Researcher: Which surface of the target does this nanobody cover?

Modeller: It covers strands and adjoining loops of a bacterial RNA 2',3'-cyclic phosphodiesterase, where aromatic and basic side chains mingle. The structures and effects on binding are all computed from a model of the interface, not measured.

Researcher: The target is: MNESLRLFFAIEVPEETRNEIARFGETLDRSWKPSRPGQLHITLAFMGAVPPEELEKVMKAGEEAASRLAGFSVSLSDTEVFPETGEPRVLYAQVDGGQPLFDLATNLRQQLASLADNKKVKPHLTLARNRGVRSARRVLRKFRGNWEVAEFVLFKSVLTSDGANHEALQRFKLSGTAG

The starting binder is: QVQLQESGGGLVQAGGSLRLSCAASGRTSSIYWMGWYRQAPGKEREFVATINRGRGANYADSVKGRFTISRDNAKNTVYLQMNSLKPEDTAVYYCAAVDDDDPIFDPGGPDNYPYWGQGTQVTVSS

The predicted pose of the binder on its target:
């Protein structure tokens, strides 16, 4: 039986911002399960079933994408829930990285169209997940997180009973011109 | 909206086999990932297997070689063939799905799926 790899490209969250989010998580009522600090990330592209023989293709896509962009700034803004109406499943912070962030995510997804989810790009940082109760409610918060993105990471995701463990497989420095 | 209906659970002796089915209805053409999770009494829900539209599959280590996930796209149905069953496989088994236009799907956790079935009990006696 052939095993597929569960892979994703993401931007990591700096320690100061992770600490801000952790303090916010401590304020949530029990209807929300806060993300663990090691789970905090901004997903660029998700490839949930990659044949092992295609890993080199994925890595080359990362190198190509990184060569086309200079570092750029991202910031966190208001919290939101998804879905926007009905029972919320996810509490997240909106992420503003301008056109460079969309270009990076789009480039990766286009290069890997046969492997990656073909979803609309919606930059976000998951803060907490609903524990499966109807009482979960939107929580308003503004974060101060603002940082320079100089690299992104290819992660291997392994689902366990305690959630996902992420193993960094490769880091890609943004080396394009300008900025 | 997508609705999921599991079937095929039951009581079986250790070493036996069961085949679970999960039929999807509603806006099924948008479903990209389907999978199986299970929850034993007093434990958190845990990952069992997933399959995408192209039939790429992932399995938890505890079920590799014994369980096979498969998918009939024409019937919008996913199956879990469970062989060599053990008492520790006893749990309520849940079907889950996510469509390809869910912008918030996050690979970070097992509860990230928007659609879940109601579960089917599997009991493996020793």
């Amino acid at each position: 039986m052939n095993e597929s790899l569960r892979l994703f490209f993401a931007i990591e969250v700096p320690e100061e911002t992770r600490n801000e989010i952790a303090r916010f998580g401590e304020t949530l009522d029990r209807s929300w399960k806060p993300s663990r600090p090691g789970q905090l990330h901004i997903t660029l592209a998700f490839m949930g079933a990659v044949p092992p023989e295609e890993l080199e293709k994925v890595m080359k896509a990362g190198e190509e994408a990184a060569s086309r962009l200079a570092g750029f700034s991202v910031s966190l803004s208001d919290t939101e829930v998804f879905p926007e109406t009905g029972e919320p499943r996810v509490l997240y912070a909106q992420v503003d990285g301008g056109q460079p962030l969309f270009d990076l995510a789009t480039n990766l997804r286009q290069q890997l169209a046969s492997l990656a989810d073909n979803k609309k790009v919606k930059p976000h940082l998951t803060l907490a997940r609903n524990r499966g109760v109807r009482s979960a409610r939107r929580v308003l918060r503004k974060f101060r997180g603002n940082w320079e993105v100089a690299e992104f990471v290819l992660f291997k995701s392994v689902l366990t009973s305690d959630g996902a463990n992420h193993e960094a497989l490769q880091r890609f420095k943004l080396s394009g011109t300008a900025g | 909206q997508v609705q999921l209906q599991e079937s095929g659970g039951g009581l079986v002796q250790a070493g036996g086999s069961l085949r679970l089915s999960c039929a999807a209805s509603g806006r099924t053409s948008s479903i990209y990932w389907m999978g199986w999770y299970r929850q034993a009494p007093g434990k958190e829900r845990e990952f069992v297997a997933t399959i995408n539209r192209g039939r790429g599959a992932n399995y938890a280590d505890s079920v590799k070689g014994r369980f096979t996930i498969s998918r009939d796209n024409a019937k919008n149905t996913v199956y879990l063939q469970m062989n060599s069953l053990k008492p520790e496989d006893t749990a309520v088994y849940y079907c889950a799905a996510v469509d390809d236009d869910d912008p918030i799907f996050d690979p970070g956790g097992p509860d990230n799926y928007p659609y879940w079935g109601q579960g089917t009990q599997v009991t493996v006696s020793s």

Numbering runs sequentially along each chain, without an antibody scheme. Are the binder replacements W33->H and D102->W predicted to make it less effective at binding?

Modeller: W33, in CDR1, rests on target F46 and G48. D102, in CDR3, touches target F82, pairs with R89 and bonds to K119 through its backbone. No, the prediction is about equally effective, so the start remains the reference, our best design so far. H33 trades G48 for a hydrogen bond to target D117, while W102 trades the salt bridge for packing against target P83 and R89. Gains and losses may cancel.

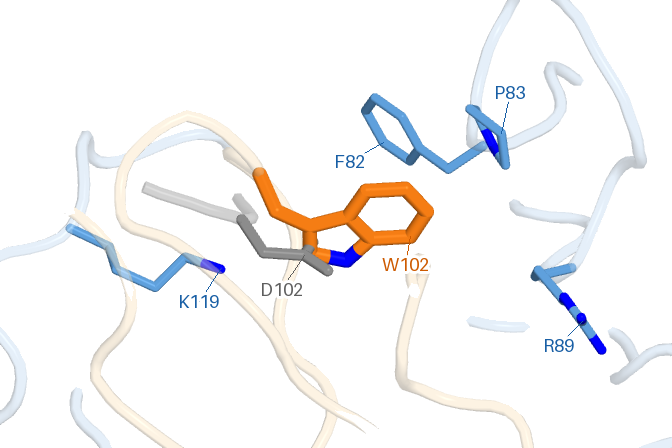
Binder D102->W near target F82, P83, R89 and K119, with the old side chain gray, the new orange and target residues blue. Dashes in these pictures mark polar contacts in a single prediction; the text follows the consensus of the predictions, so the two can differ.

Researcher: Would you expect G108->D to loosen the binder's hold?

Modeller: G108, in CDR3, only grazes target Q39, A164 and H166. No, the predicted hold tightens, and this becomes the reference. D108 merely brushes target L159, A164 and H166, while binder N58 gains contact with target R6. These contacts don't clearly explain the improvement.

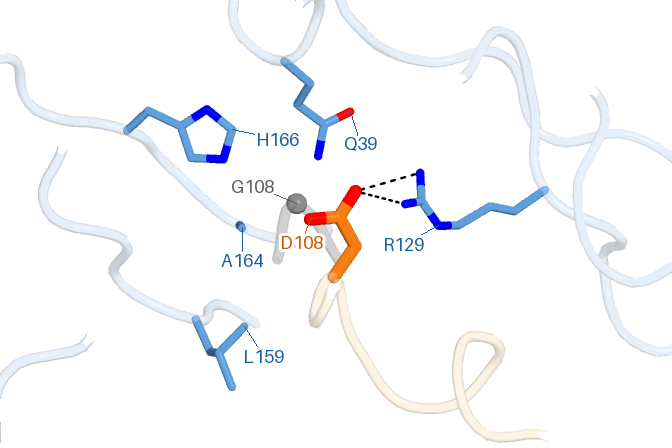
Binder G108->D near target Q39, L159, A164 and H166.

Researcher: So if I introduce G54->R and P107->G, does predicted binding go down?

Modeller: G54, in CDR2, has no steady partner. P107, in CDR3, lies against target F46, its backbone bonding to R6. No, it goes up in the model, and both replacements carry forward. R54 hydrogen-bonds to the backbone of target S114, while G107 keeps R6 but leaves F46. The new bond or added loop flexibility could help, but this round cannot separate them.

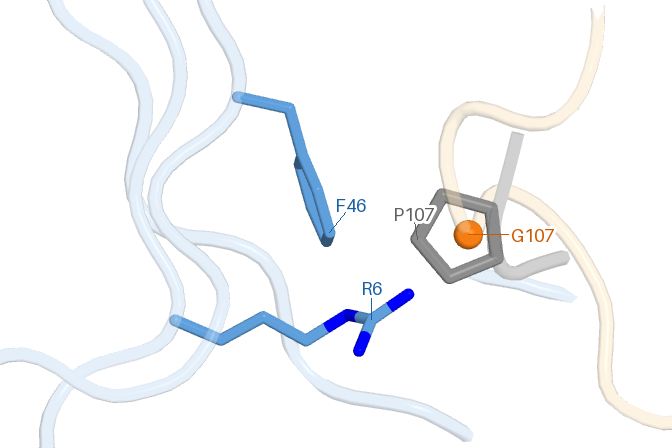
Binder P107->G near target R6 and F46.

Researcher: Does N112->E make the modelled binder less effective?

Modeller: N112, in CDR3, bonds through its backbone to target R89. No, predicted binding is about equal, so the reference stays. E112 keeps that bond and adds a salt bridge to target R129, but binder K64 loses its bridge to target E3, possibly offsetting it.

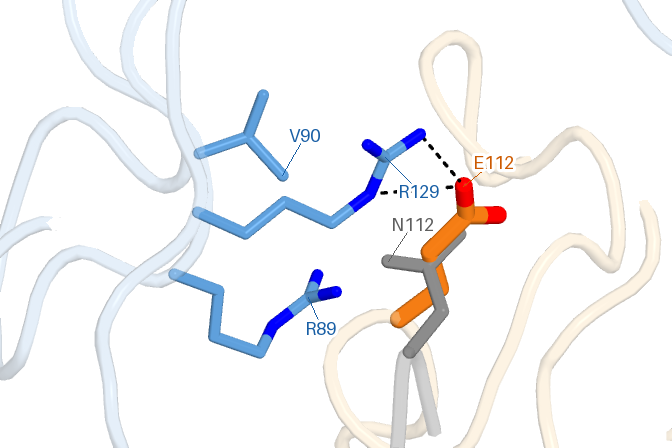
Binder N112->E near target R89, V90 and R129.

Researcher: Would you expect a looser hold with N58->E?

Modeller: N58, in CDR2, hydrogen-bonds to the backbone of target G48. Yes, the predicted hold loosens, so N58 stays. E58 forms a salt bridge with target R6 instead. Glutamate lacks asparagine's hydrogen-bond donor, which may matter more here than charge pairing.

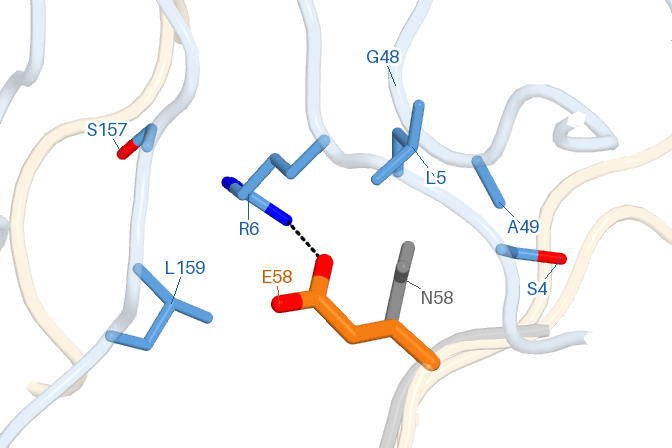
Binder N58->E near target S4, R6 and G48.

Researcher: If I introduce I104->F, does computed binding drop?

Modeller: I104, in CDR3, nestles among target F82, V90, Y92, K122 and H124. No, computed binding rises, giving a new reference. F104 has the same neighbours, and its larger ring probably fills this aromatic pocket better. Other contacts shift, with binder F105 reaching target F46 and binder P103 leaving target F82.

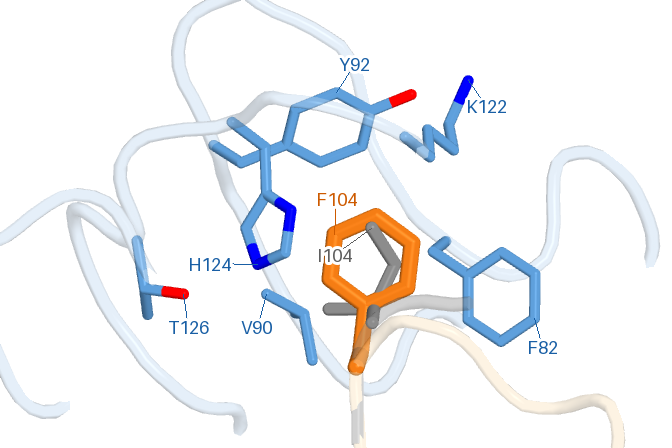
Binder I104->F among target F82, V90, Y92, K122 and H124.

Researcher: Is W33->F predicted to render the binder less effective?

Modeller: W33 now lies against target F46, G48 and D117, and hydrogen-bonds to D117. Yes, the prediction is less effective, and W33 stays. F33 keeps the packing but has no ring NH to donate that bond, a plausible cause.

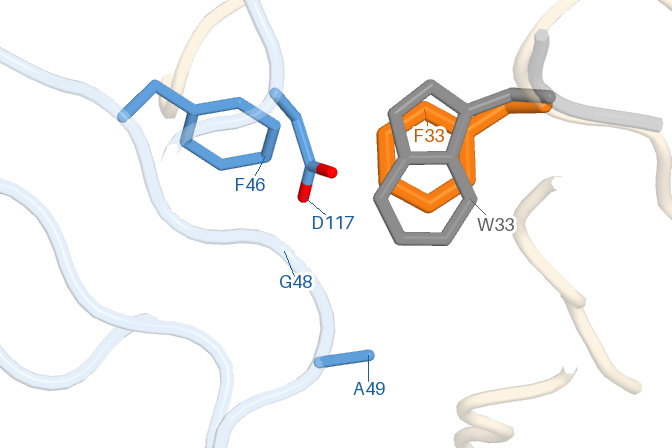
Binder W33->F near target F46, G48 and D117.

Researcher: Would you expect G107->Y with P110->Q to loosen the hold?

Modeller: In CDR3, G107 skims target R6, F8, F46, S157 and H166, and P110 touches target G163. Yes, it loosens in the model, so neither is kept. Y107 reaches F46 and Q110 adds target L159, but binder F105 loses F46 and binder D106 loses target T43 and H124. The added bulk may displace neighbours in the loop.

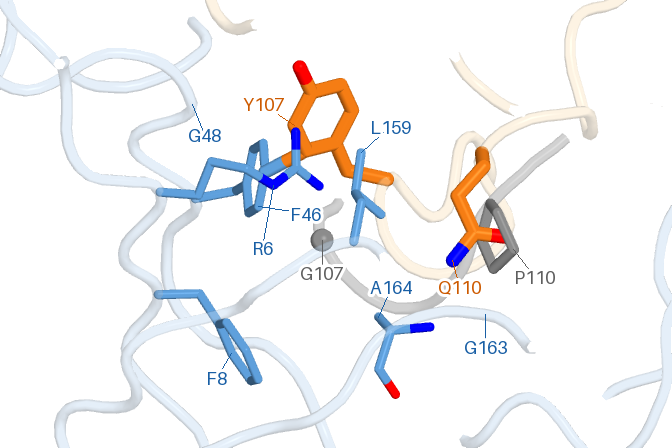
Binder G107->Y and P110->Q near target F46, L159 and G163.

Researcher: With F104->H and G107->F, does predicted binding go down?

Modeller: F104 occupies the aromatic pocket, while G107 makes only glancing contacts. Yes, predicted binding drops, and the reference stands. H104 loses target V90, while F107 meets target F46 and bonds through its backbone to R6. A smaller, more polar ring at 104 or crowding at 107 could be responsible.

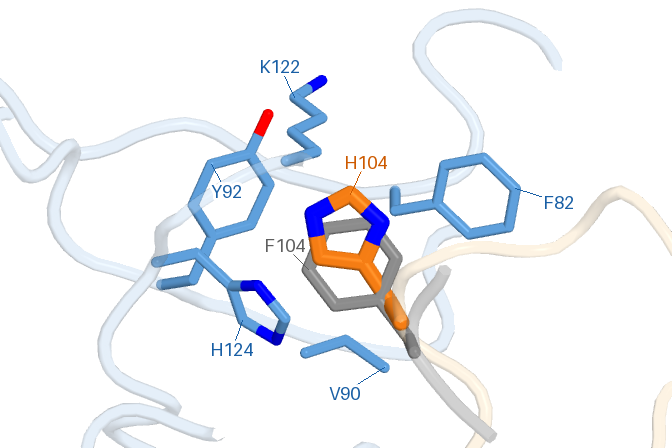
Binder F104->H among target F82, V90, Y92, K122 and H124.

Researcher: Do D106->E and N112->E make modelled binding less effective?

Modeller: D106, in CDR3, touches target T43 and hydrogen-bonds to H124, while N112 bonds to target R89. No, the prediction is more effective, and both join the reference. E106 hydrogen-bonds to target H41 and T43, touches F46 and bonds through its backbone to R6. E112 pairs with target R129, which binder D108 releases. Since N112->E alone changed little, the longer reach at 106 may matter, though that comparison used an earlier reference.

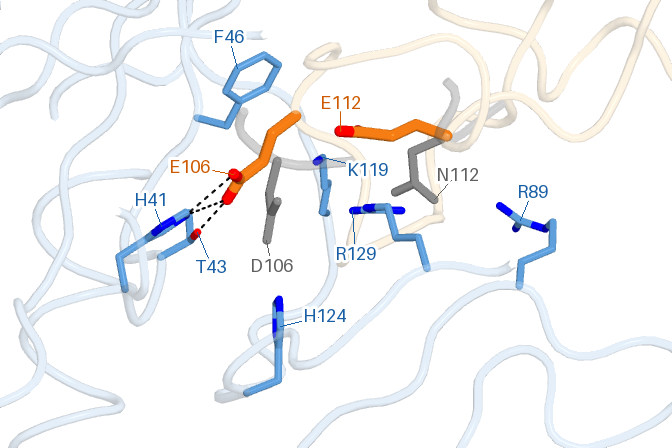
Binder D106->E and N112->E near target H41, T43, R89 and R129.

Researcher: Would you expect D108->F and E112->D to loosen the grip?

Modeller: D108 now pairs with target R6, hydrogen-bonds to S157 and H166, and touches A164. E112 lies along target R129 in a salt bridge. Yes, the predicted grip loosens, so neither carries forward. F108 contacts target F8, H41, S157, A164 and H166, while D112 keeps the bridge without the packing. The ring may not repay the polar bonds it costs, though its effect isn't isolated.

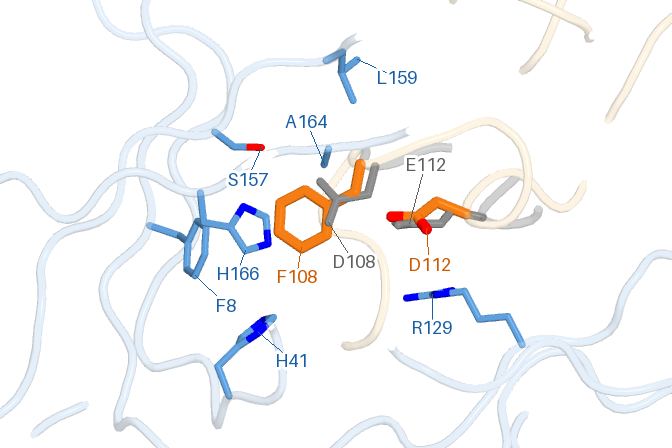
Binder D108->F and E112->D near target F8, R129, S157 and H166.

Researcher: So if I introduce G56->V and E106->V, does computed binding fall?

Modeller: G56, in CDR2, just brushes target A49, while E106 engages target R6, H41, T43 and F46. Yes, computed binding falls sharply, and the reference stays. The variant cannot be placed reliably, so its contacts are unknown. Valine cannot make glutamate's side-chain hydrogen bonds, and it might also strain the loop at 56.

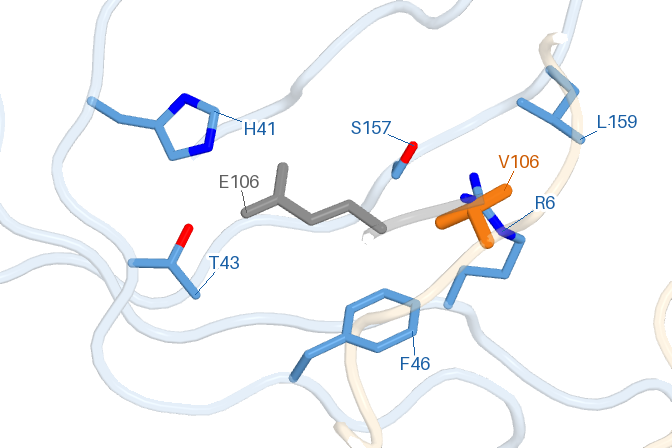
Binder E106->V, laid onto the reference's pose, near target R6, H41, T43 and F46.

Researcher: Are W33->Y and F104->I predicted to leave the binder less effective?

Modeller: W33 contacts target F46, G48 and D117. F104 sits in its pocket, its backbone bonding to target R129. Yes, the prediction is far less effective, so neither is kept. Y33 exchanges its contacts for a hydrogen bond to target R6. I104 stays in the pocket without the R129 bond, and binder D108 loses its bonds to target S157 and H166. Earlier single replacements suggest both positions could contribute.

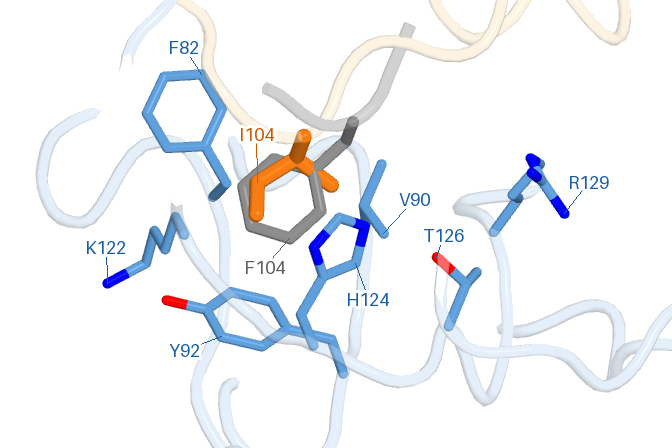
Binder F104->I near target F82, V90, Y92 and R129.

Researcher: Would you expect E112->Y to loosen the hold?

Modeller: E112 both rests on target R129 and pairs with its charge. Yes, the modelled hold loosens, and E112 stays. Y112 keeps only the packing, while binder E106 and G107 lose backbone bonds to target R6. Neutral asparagine earlier matched glutamate, so the ring's bulk may matter beyond the lost charge.

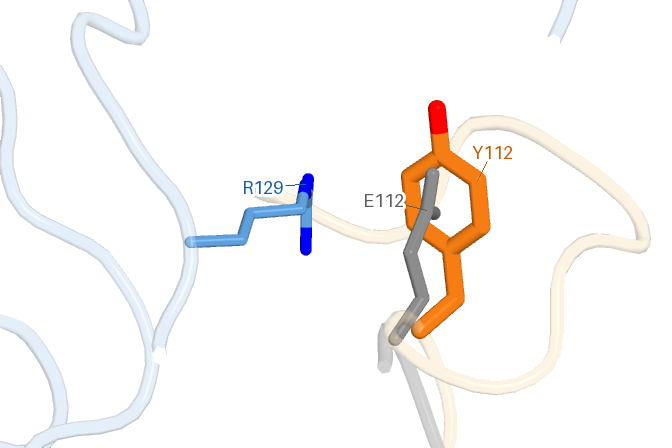
Binder E112->Y beside target R129.

Researcher: If I introduce A57->R and E112->D, does predicted binding go down?

Modeller: A57, in CDR2, bonds through its backbone to target S4, and E112 pairs with target R129. No, it holds about steady in the model, leaving the reference unchanged. R57 keeps the S4 bond, while D112 keeps the salt bridge and adds a backbone bond to target R89. Preserving the main contacts probably explains the tolerance.

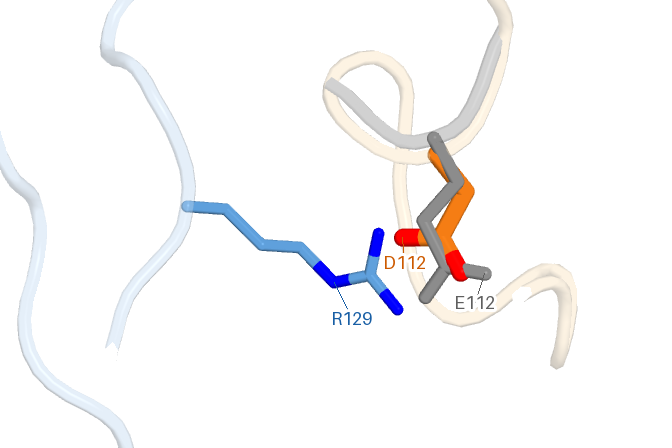
Binder E112->D beside target R129.

Researcher: Which design ranks best overall?

Modeller: The one carrying G54->R, I104->F, D106->E, P107->G, G108->D and N112->E. Its interface is confidently modelled, and it is predicted to bind far better than the start.

Its sequence is: QVQLQESGGGLVQAGGSLRLSCAASGRTSSIYWMGWYRQAPGKEREFVATINRRRGANYADSVKGRFTISRDNAKNTVYLQMNSLKPEDTAVYYCAAVDDDDPFFEGDGPDEYPYWGQGTQVTVSS

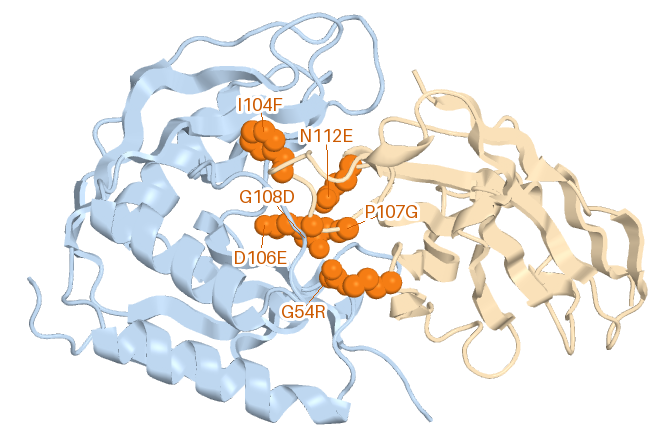
The whole final complex, with the target pale blue, the binder pale orange and side chains differing from the start as orange spheres.

Researcher: What does this target want from a binder?

Modeller: The predictions favor aromatic anchors alongside well-placed acids. Binder F104 fills the pocket around target F82, V90 and Y92, while binder W33 covers target F46 and donates a hydrogen bond to D117. Binder N58 suits the target backbone at G48.

Among the binder's acids, E106 reaches target H41 and T43, D108 meets target R6, S157 and H166, and either acid at 112 can pair with target R129. Binder R54 and G107 are favored as a pair, and E106 likewise has support only from combined replacements.

The predictions argue against phenylalanine at 33, glutamate at 58, tyrosine at 112 and shrinking 104 to isoleucine. Paired replacements also caution, less specifically, against rings at 107 or 108 and valine at 56 or 106. Extra contact seems a poor trade when it costs the hydrogen bonds that seat these loops.